The target is the GAF domain of the Escherichia coli sensor histidine kinase YpdA.

Target sequence: VNSESLRKVCEIIRDDIHADAVAITNTDHVLAYVGVGEHNYQNGDDFISPTTRQAMNYGKIIIKNNDEAHRTPEIHSMLVIPLWEKGVVTGTLKIYYCHAHQITSSLQEMAVGLSQIIST

Starting minibinder: GKKKMVLQKSSDKHVNVFIYIDGKKSVLAVHKESLRALVQIVNALHGIKLSGEQAKVFDEFMNS

In silico complex, binder last:
């Protein structure tokens, strides 16, 4: 899967769940990033954040509904979903919003469903 | 390899999506509100398009 395809996937997801940004990573790098903060990614900011590393290391979804310390200061809520292949975490799907508390249980369920397609 | 996608309506608001890639079968239960995005993502990732009967099934389900 190439970066153009992954960027298109991010755009489709962003439009479907009305996110301000969407990213897909592998274990080492951000593979695609669309939306708010995209400029920072294009300027070589492609390393995996501590929160993203934590989600991968524990194999757990991480939700930050009031994140004031984010590298992109406009982002205030974030959902990080580990991507699984045959019992191994191979990356993450990341969903970002510019307002706090935008990550609801309903949104989490939709995003998890969409993430399963990425691993197919 | 062989790639195809088959849609099976399970209710007024849900579809089972069967994805076949090189003999591997994946099944996803998909809400009507997410089906279009799912179909687009599968096309972007695997190049699988709905064709013939499956495109008709999709259209009928989405317009019901």
């Amino acid at each position: 899967v190439n970066s153009e395809s992954l960027r298109k996937v991010c755009e489709i997801i962003r439009d479907d769940i009305h996110a301000d940004a969407v990213a897909i990573t592998n274990t080492d790098h951000v593979l695609a990033y669309v939306g708010v903060g995209e400029h920072n990614y294009q300027n070589g900011d492609d390393f995996i954040s501590p929160t993203t590393r934590q989600a991968m290391n524990y194999g757990k979804i991480i939700i930050k509904n009031n994140d004031e310390a984010h590298r992109t200061p406009e982002i205030h809520s974030m959902l990080v979903i580990p991507l699984w292949e045959k019992g191994v975490v191979t990356g993450t799907l990341k969903i970002y919003y510019c307002h706090a508390h935008q990550i609801t249980s309903s949104l989490q369920e939709m995003a998890v469903g969409l993430s399963q397609i990425i691993s197919t | 390899g062989k790639k195809k996608m088959v849609l099976q309506k399970s209710s007024d608001k849900h579809v089972n999506v069967f994805i076949y890639i090189d003999g591997k079968k994946s099944v996803l239960a998909v809400h009507k509100e997410s089906l279009r995005a799912l179909v687009q993502i599968v096309n972007a990732l695997h190049g699988i398009k709905l064709s013939g009967e499956q495109a008709k099934v999709f259209d009928e389900f989405m317009n019901s």

Every structure and binding outcome here is computed, and none has been measured.

What does I21→T/I41→W do to the binder's engagement with the target? It is predicted to weaken it greatly, so the start remains the working design. Binder I21 only grazes target T120, but I41, on helix 1, nestles among target V9, I12, I13 and I117. The variant has no reliably modelled placement. Tryptophan may overfill that hydrophobic patch, though the two swaps cannot be judged separately.

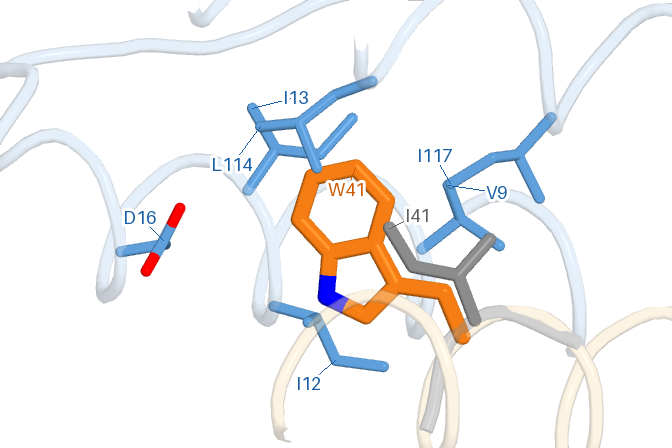
I41→W is laid onto the earlier pose, with the old side chain gray, the new one orange, and target V9, I12, I13, D16, L114 and I117 blue. Each close-up shows one of several predicted models, with close polar atoms joined by dashes; the text goes by what most predictions agree on, which may be fewer bonds.

Does L28→V/E33→K improve binding, or is it a liability? It improves predicted binding greatly and becomes the working design. On strand 3, V28 keeps leucine's contact with target I117 and adds Q116, while loop residue 33 still only brushes target D16. Binder I19 and S26 gain contacts, and S34 now hydrogen-bonds to D16. Lysine may relieve repulsion near that acid, but either swap could be responsible.

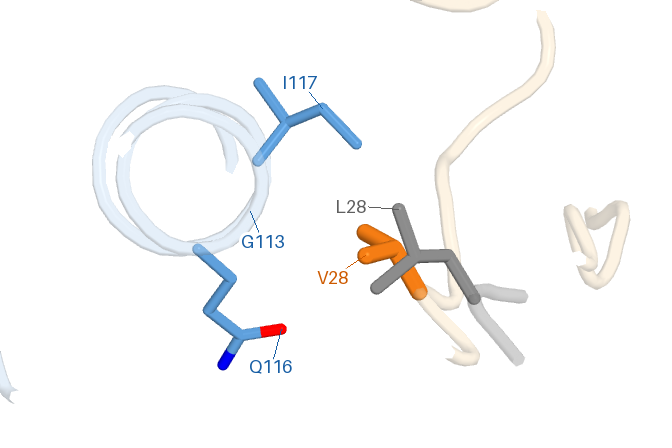
L28→V is shown with target G113, Q116 and I117.

Could S34→K cost the binder some of its grip? Yes, the modelled grip loosens sharply. This loop residue trades its hydrogen bond to target D16 for a salt bridge and reaches target M110, but binder I19, S26 and V28 each lose a contact. Accommodating the long lysine may pull the strands away.

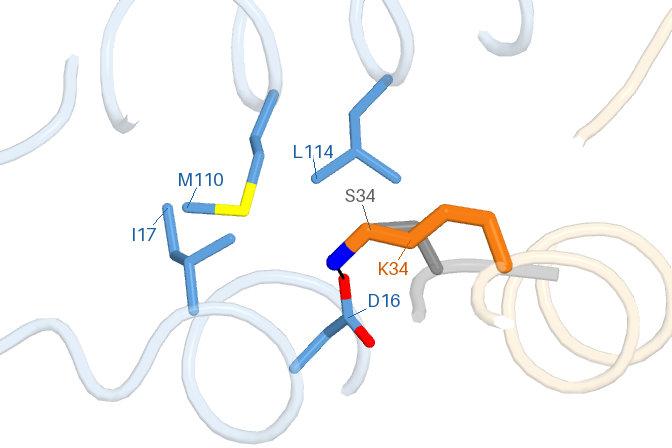
S34→K is shown with target D16, I17, M110 and L114.

Where does A37→I land relative to the working design? Far below it, by prediction. On helix 1, alanine rests against target D16, and isoleucine also reaches target I12 and L114. Yet binder I19 and V28 both let go of target I117, suggesting that local gains come at the strands' expense.

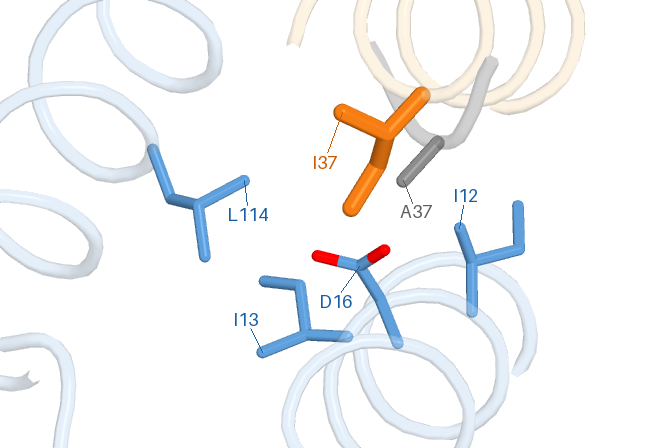
A37→I is shown with target I12, I13, D16 and L114.

What would you expect of A44→V? Probably stronger engagement, and the swap joins the working design. Alanine's backbone hydrogen bond to target S5 gives way to valine packing against target S5 and K8. Covering more of that target helix seems to outweigh the lost contact between binder S26 and target T120.

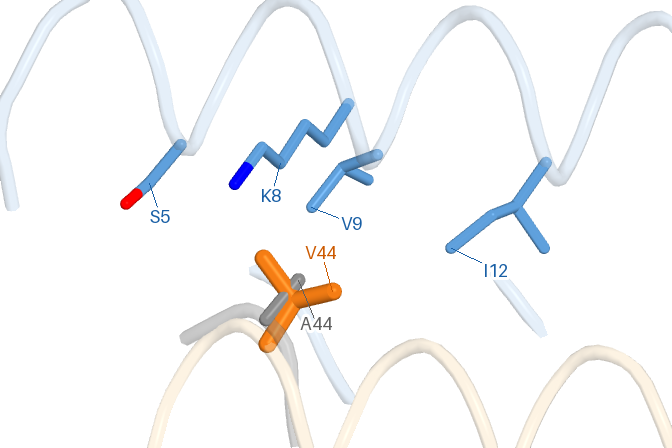
A44→V is shown with target S5, K8, V9 and I12.

Is L45→A a help or a liability? It is a large predicted liability. Leucine reaches from helix 1 to target V1 and V9, whereas alanine scarcely meets V1. A lone methyl group probably leaves this hydrophobic surface uncovered.

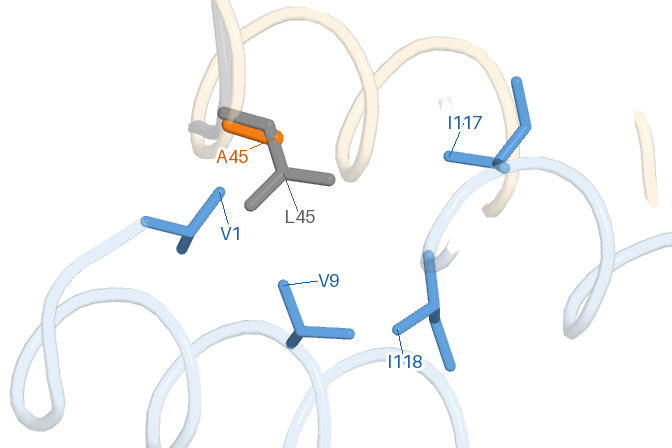
L45→A is shown with target V1, V9, I117 and I118.

Could V28→W loosen the binder's hold? Yes, the computed hold is much weaker. Tryptophan keeps valine's contacts with target Q116 and I117 and adds T120, but binder I19 loses I117. The large ring may crowd its neighbor off the target.

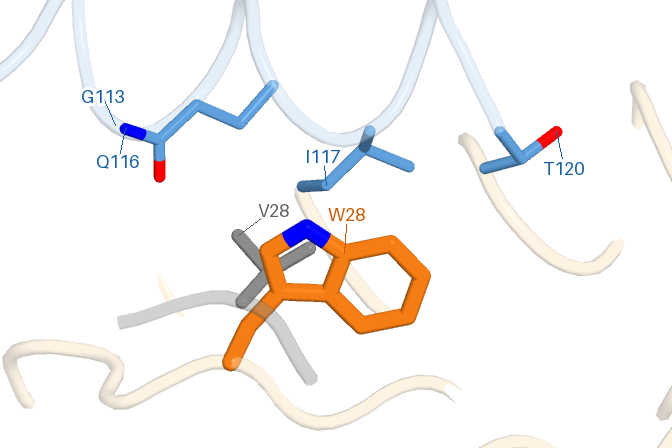
V28→W is shown with target G113, Q116, I117 and T120.

Where does L45→F stand against the working design? It is predicted to fall far below. Phenylalanine abandons leucine's partners, target V1 and V9, for target I24 and L83, outside the usual site. Binder V44 picks up V9, while H31 loses target M110. Hydrophobicity alone appears insufficient at position 45, where shape probably matters too.

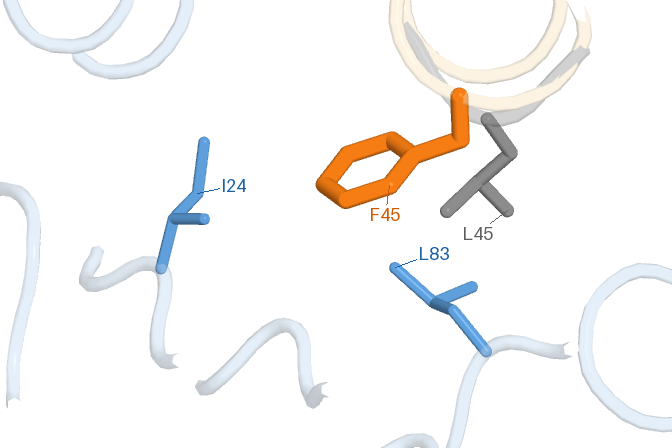
L45→F is shown with target I24 and L83, the old binder laid onto the new pose.

What follows for engagement from I19→M/A37→I? It is probably much weaker. On strand 2, methionine keeps target I117 and adds T120, while I37 keeps target D16 and adds L114. However, binder H14 and S34 lose their hydrogen bonds to target E109 and D16, and H31 leaves target M110. Since A37→I already fares badly alone, methionine's part is unclear.

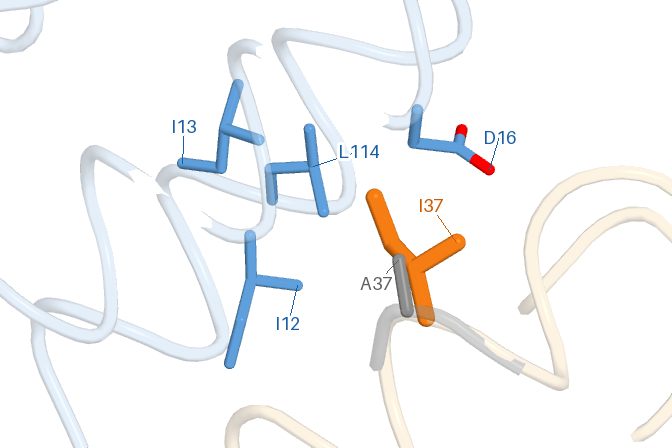
A37→I is shown with target I12, I13, D16 and L114.

Does V42→Y help binding or hurt it? It hurts predicted binding badly. Tyrosine preserves this helix position's contact with target I117 and adds a hydrogen bond to target T120, but binder I19 loses I117. The new bond may be poor compensation for disturbed hydrophobic packing.

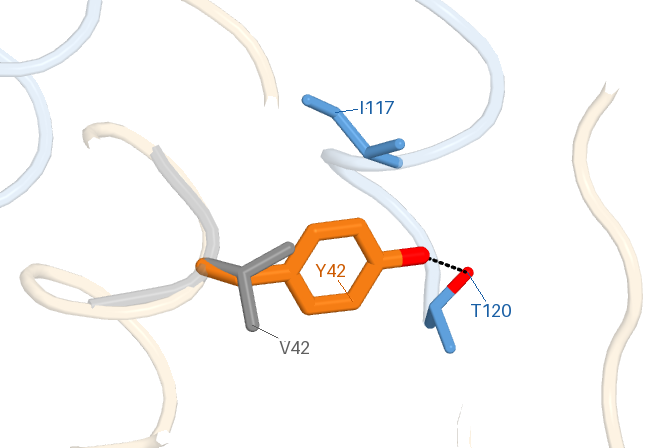
V42→Y is shown with target I117 and T120.

Could I41→L/V44→T cost some grip? Yes, the predicted grip loosens. L41 retains target V9, I12 and I13 but exchanges I117 for L114, as binder L45 picks up I117. T44 keeps target K8 and loses S5. Altered branching at 41, added polarity at 44, or both could explain the decline.

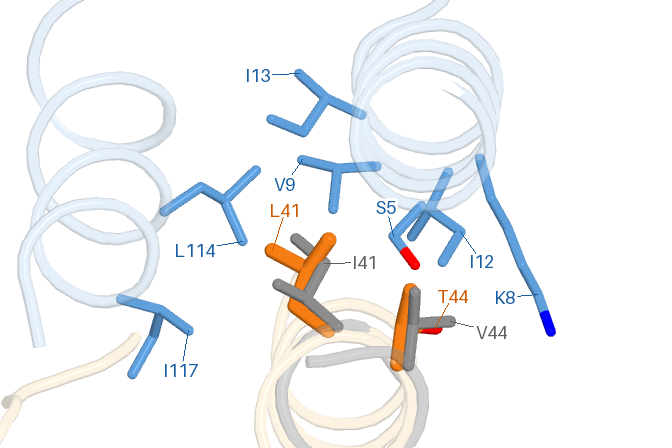
I41→L/V44→T is shown with target S5, K8, V9, I12, I13, L114 and I117.

How does A37→Y compare with the working design? It lands below it in the predictions. Tyrosine extends beyond target D16 to I12 and D15. Binder V28 shifts from target Q116 to G113 and binder L45 gains target I117, but I19 and H31 lose contacts. The interface seems to rearrange around the ring at a net cost.

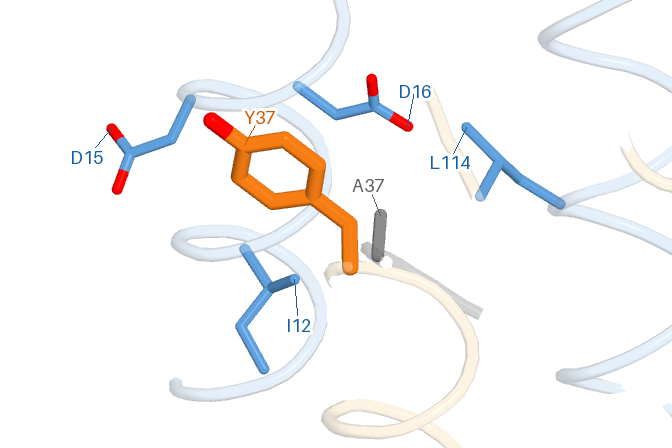
A37→Y is shown with target I12, D15, D16 and L114.

What does A37→V mean for engagement? Probably a large loss. Valine, like alanine, rests on target D16, but binder H14, I19 and H31 lose their links to target E109, I117 and M110, respectively. Size alone cannot explain this, since tyrosine costs less. Valine and isoleucine both branch next to the backbone, which may suit this spot on the helix especially poorly.

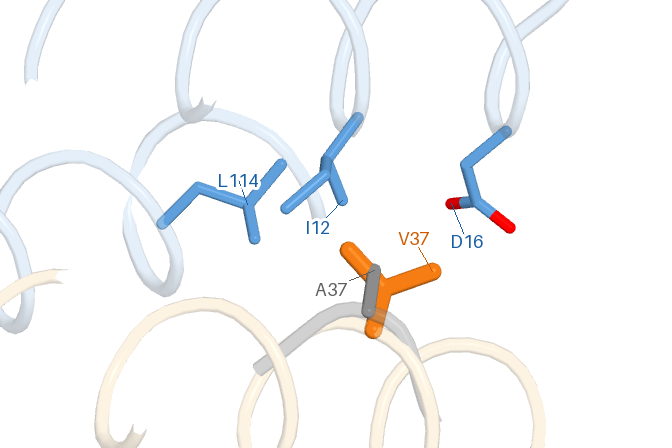
A37→V is shown with target I12, D16 and L114.

Is A37→K/H46→S an improvement or a liability? It is a severe predicted liability. Beforehand, A37 lies against target D16 and H46, further along helix 1, hydrogen-bonds to target T120. Afterward, no trustworthy arrangement of the complex emerges. Lysine may be too long and serine too short, but their effects cannot be separated.

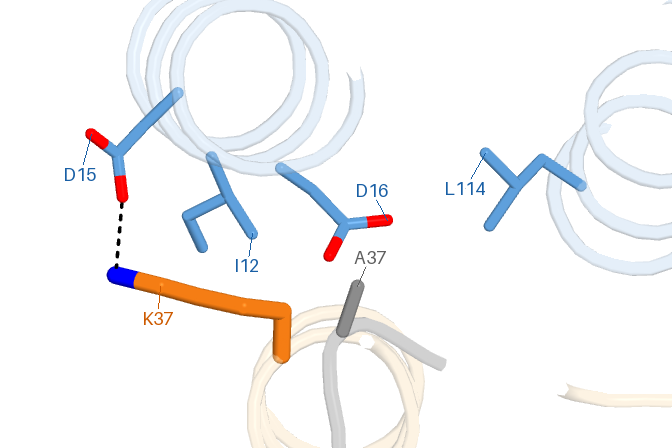
A37→K is shown with target I12, D15, D16 and L114.

Could L38→A cost the binder some of its grip? No, the modelled grip tightens, and this becomes the working design. Leucine on helix 1 only skims target G113, L114 and I117, whereas alanine settles against I117. Binder V17 gains I117, I19 moves from I117 to target T120, and S26 regains T120, though H14 loses its bond to target E109. The smaller side chain may let helix and strands sit more snugly.

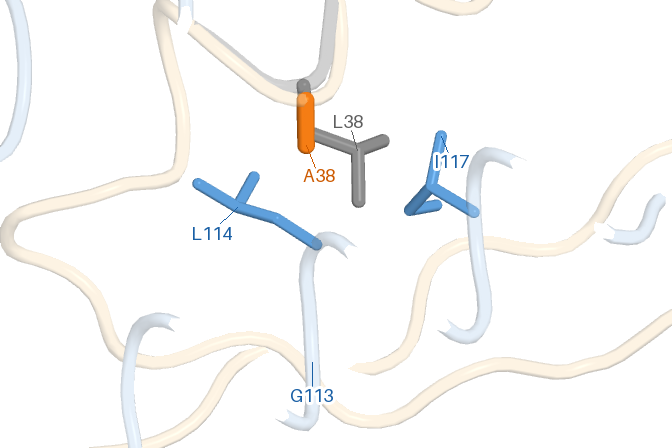
L38→A is shown with target G113, L114 and I117.

Where does A38→D land against this working design? Far below it, as computed. Alanine's contact with target I117 disappears, aspartate finds no lasting partner, and the binder shifts. Binder K33 and S34 lose target M110 and D16, respectively. Burying a charge against this hydrophobic surface is probably too costly.

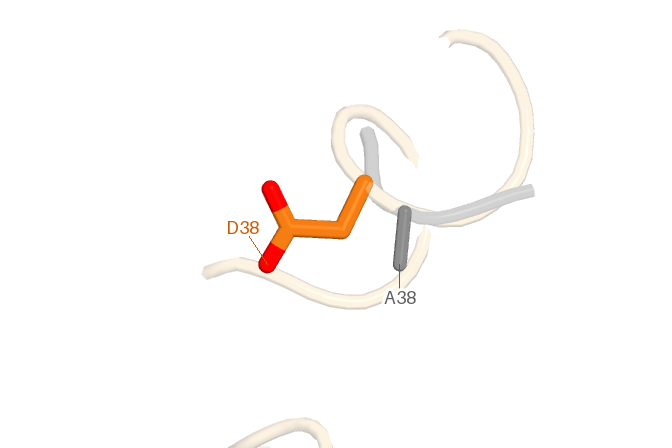
A38→D is shown with the old binder laid onto the new pose and no target residue near enough to draw.

What do you expect from A37→V with alanine now at 38? Probably much weaker engagement. Valine adds target I12 to alanine's contacts with D16 and L114, but binder S34 loses both D16 and L114, and H31 loses target M110. Trimming the neighbor apparently does not make room for branching here.

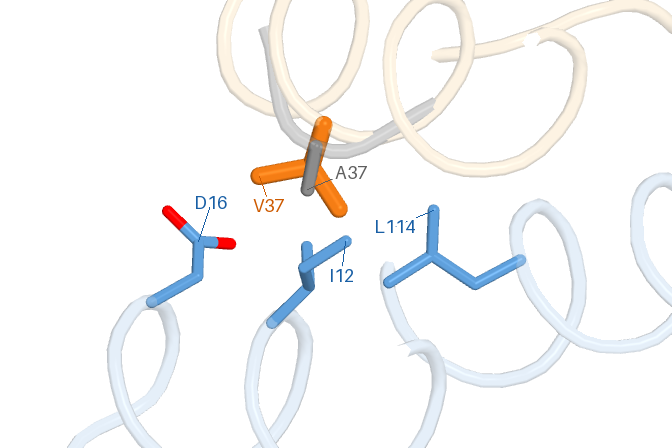
A37→V is shown with target I12, D16 and L114.

The best design overall carries L28→V/E33→K/L38→A/A44→V. It is predicted to bind far better than the start, with a confidently modelled interface.

Final sequence: GKKKMVLQKSSDKHVNVFIYIDGKKSVVAVHKKSLRAAVQIVNVLHGIKLSGEQAKVFDEFMNS

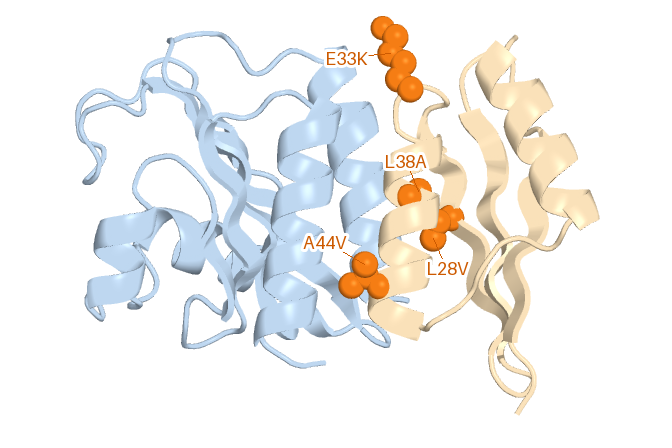
The final complex is shown with the target pale blue, the binder pale orange, and side chains that differ from the start as orange spheres.

So what does this target want from a binder? The predictions favor closely fitted aliphatic side chains against its helices. On binder helix 1, that means isoleucine at 41 for target V9, I12, I13 and I117, valine at 44 for target S5, K8 and V9, and leucine at 45 for target V1, V9 and I118. Alanine fares best among the residues tried at 37 and 38. Binder V17, V28, V30, A38 and V42 gather around target I117, while I19 and S26 meet target T120. At the edges, the favored design hydrogen-bonds through S34 to target D16 and through H46 to target T120. It also has lysine at 33, though that swap is only tested together with V28.

The predictions argue against enlarging position 37, especially with a branch near the backbone, and against aromatic rings at 28, 42 or 45, alanine at 45, lysine at 34 and aspartate at 38. They favor side chains that let the binder's helix, loop and strands all reach the target together, even when a larger residue would make more contacts of its own.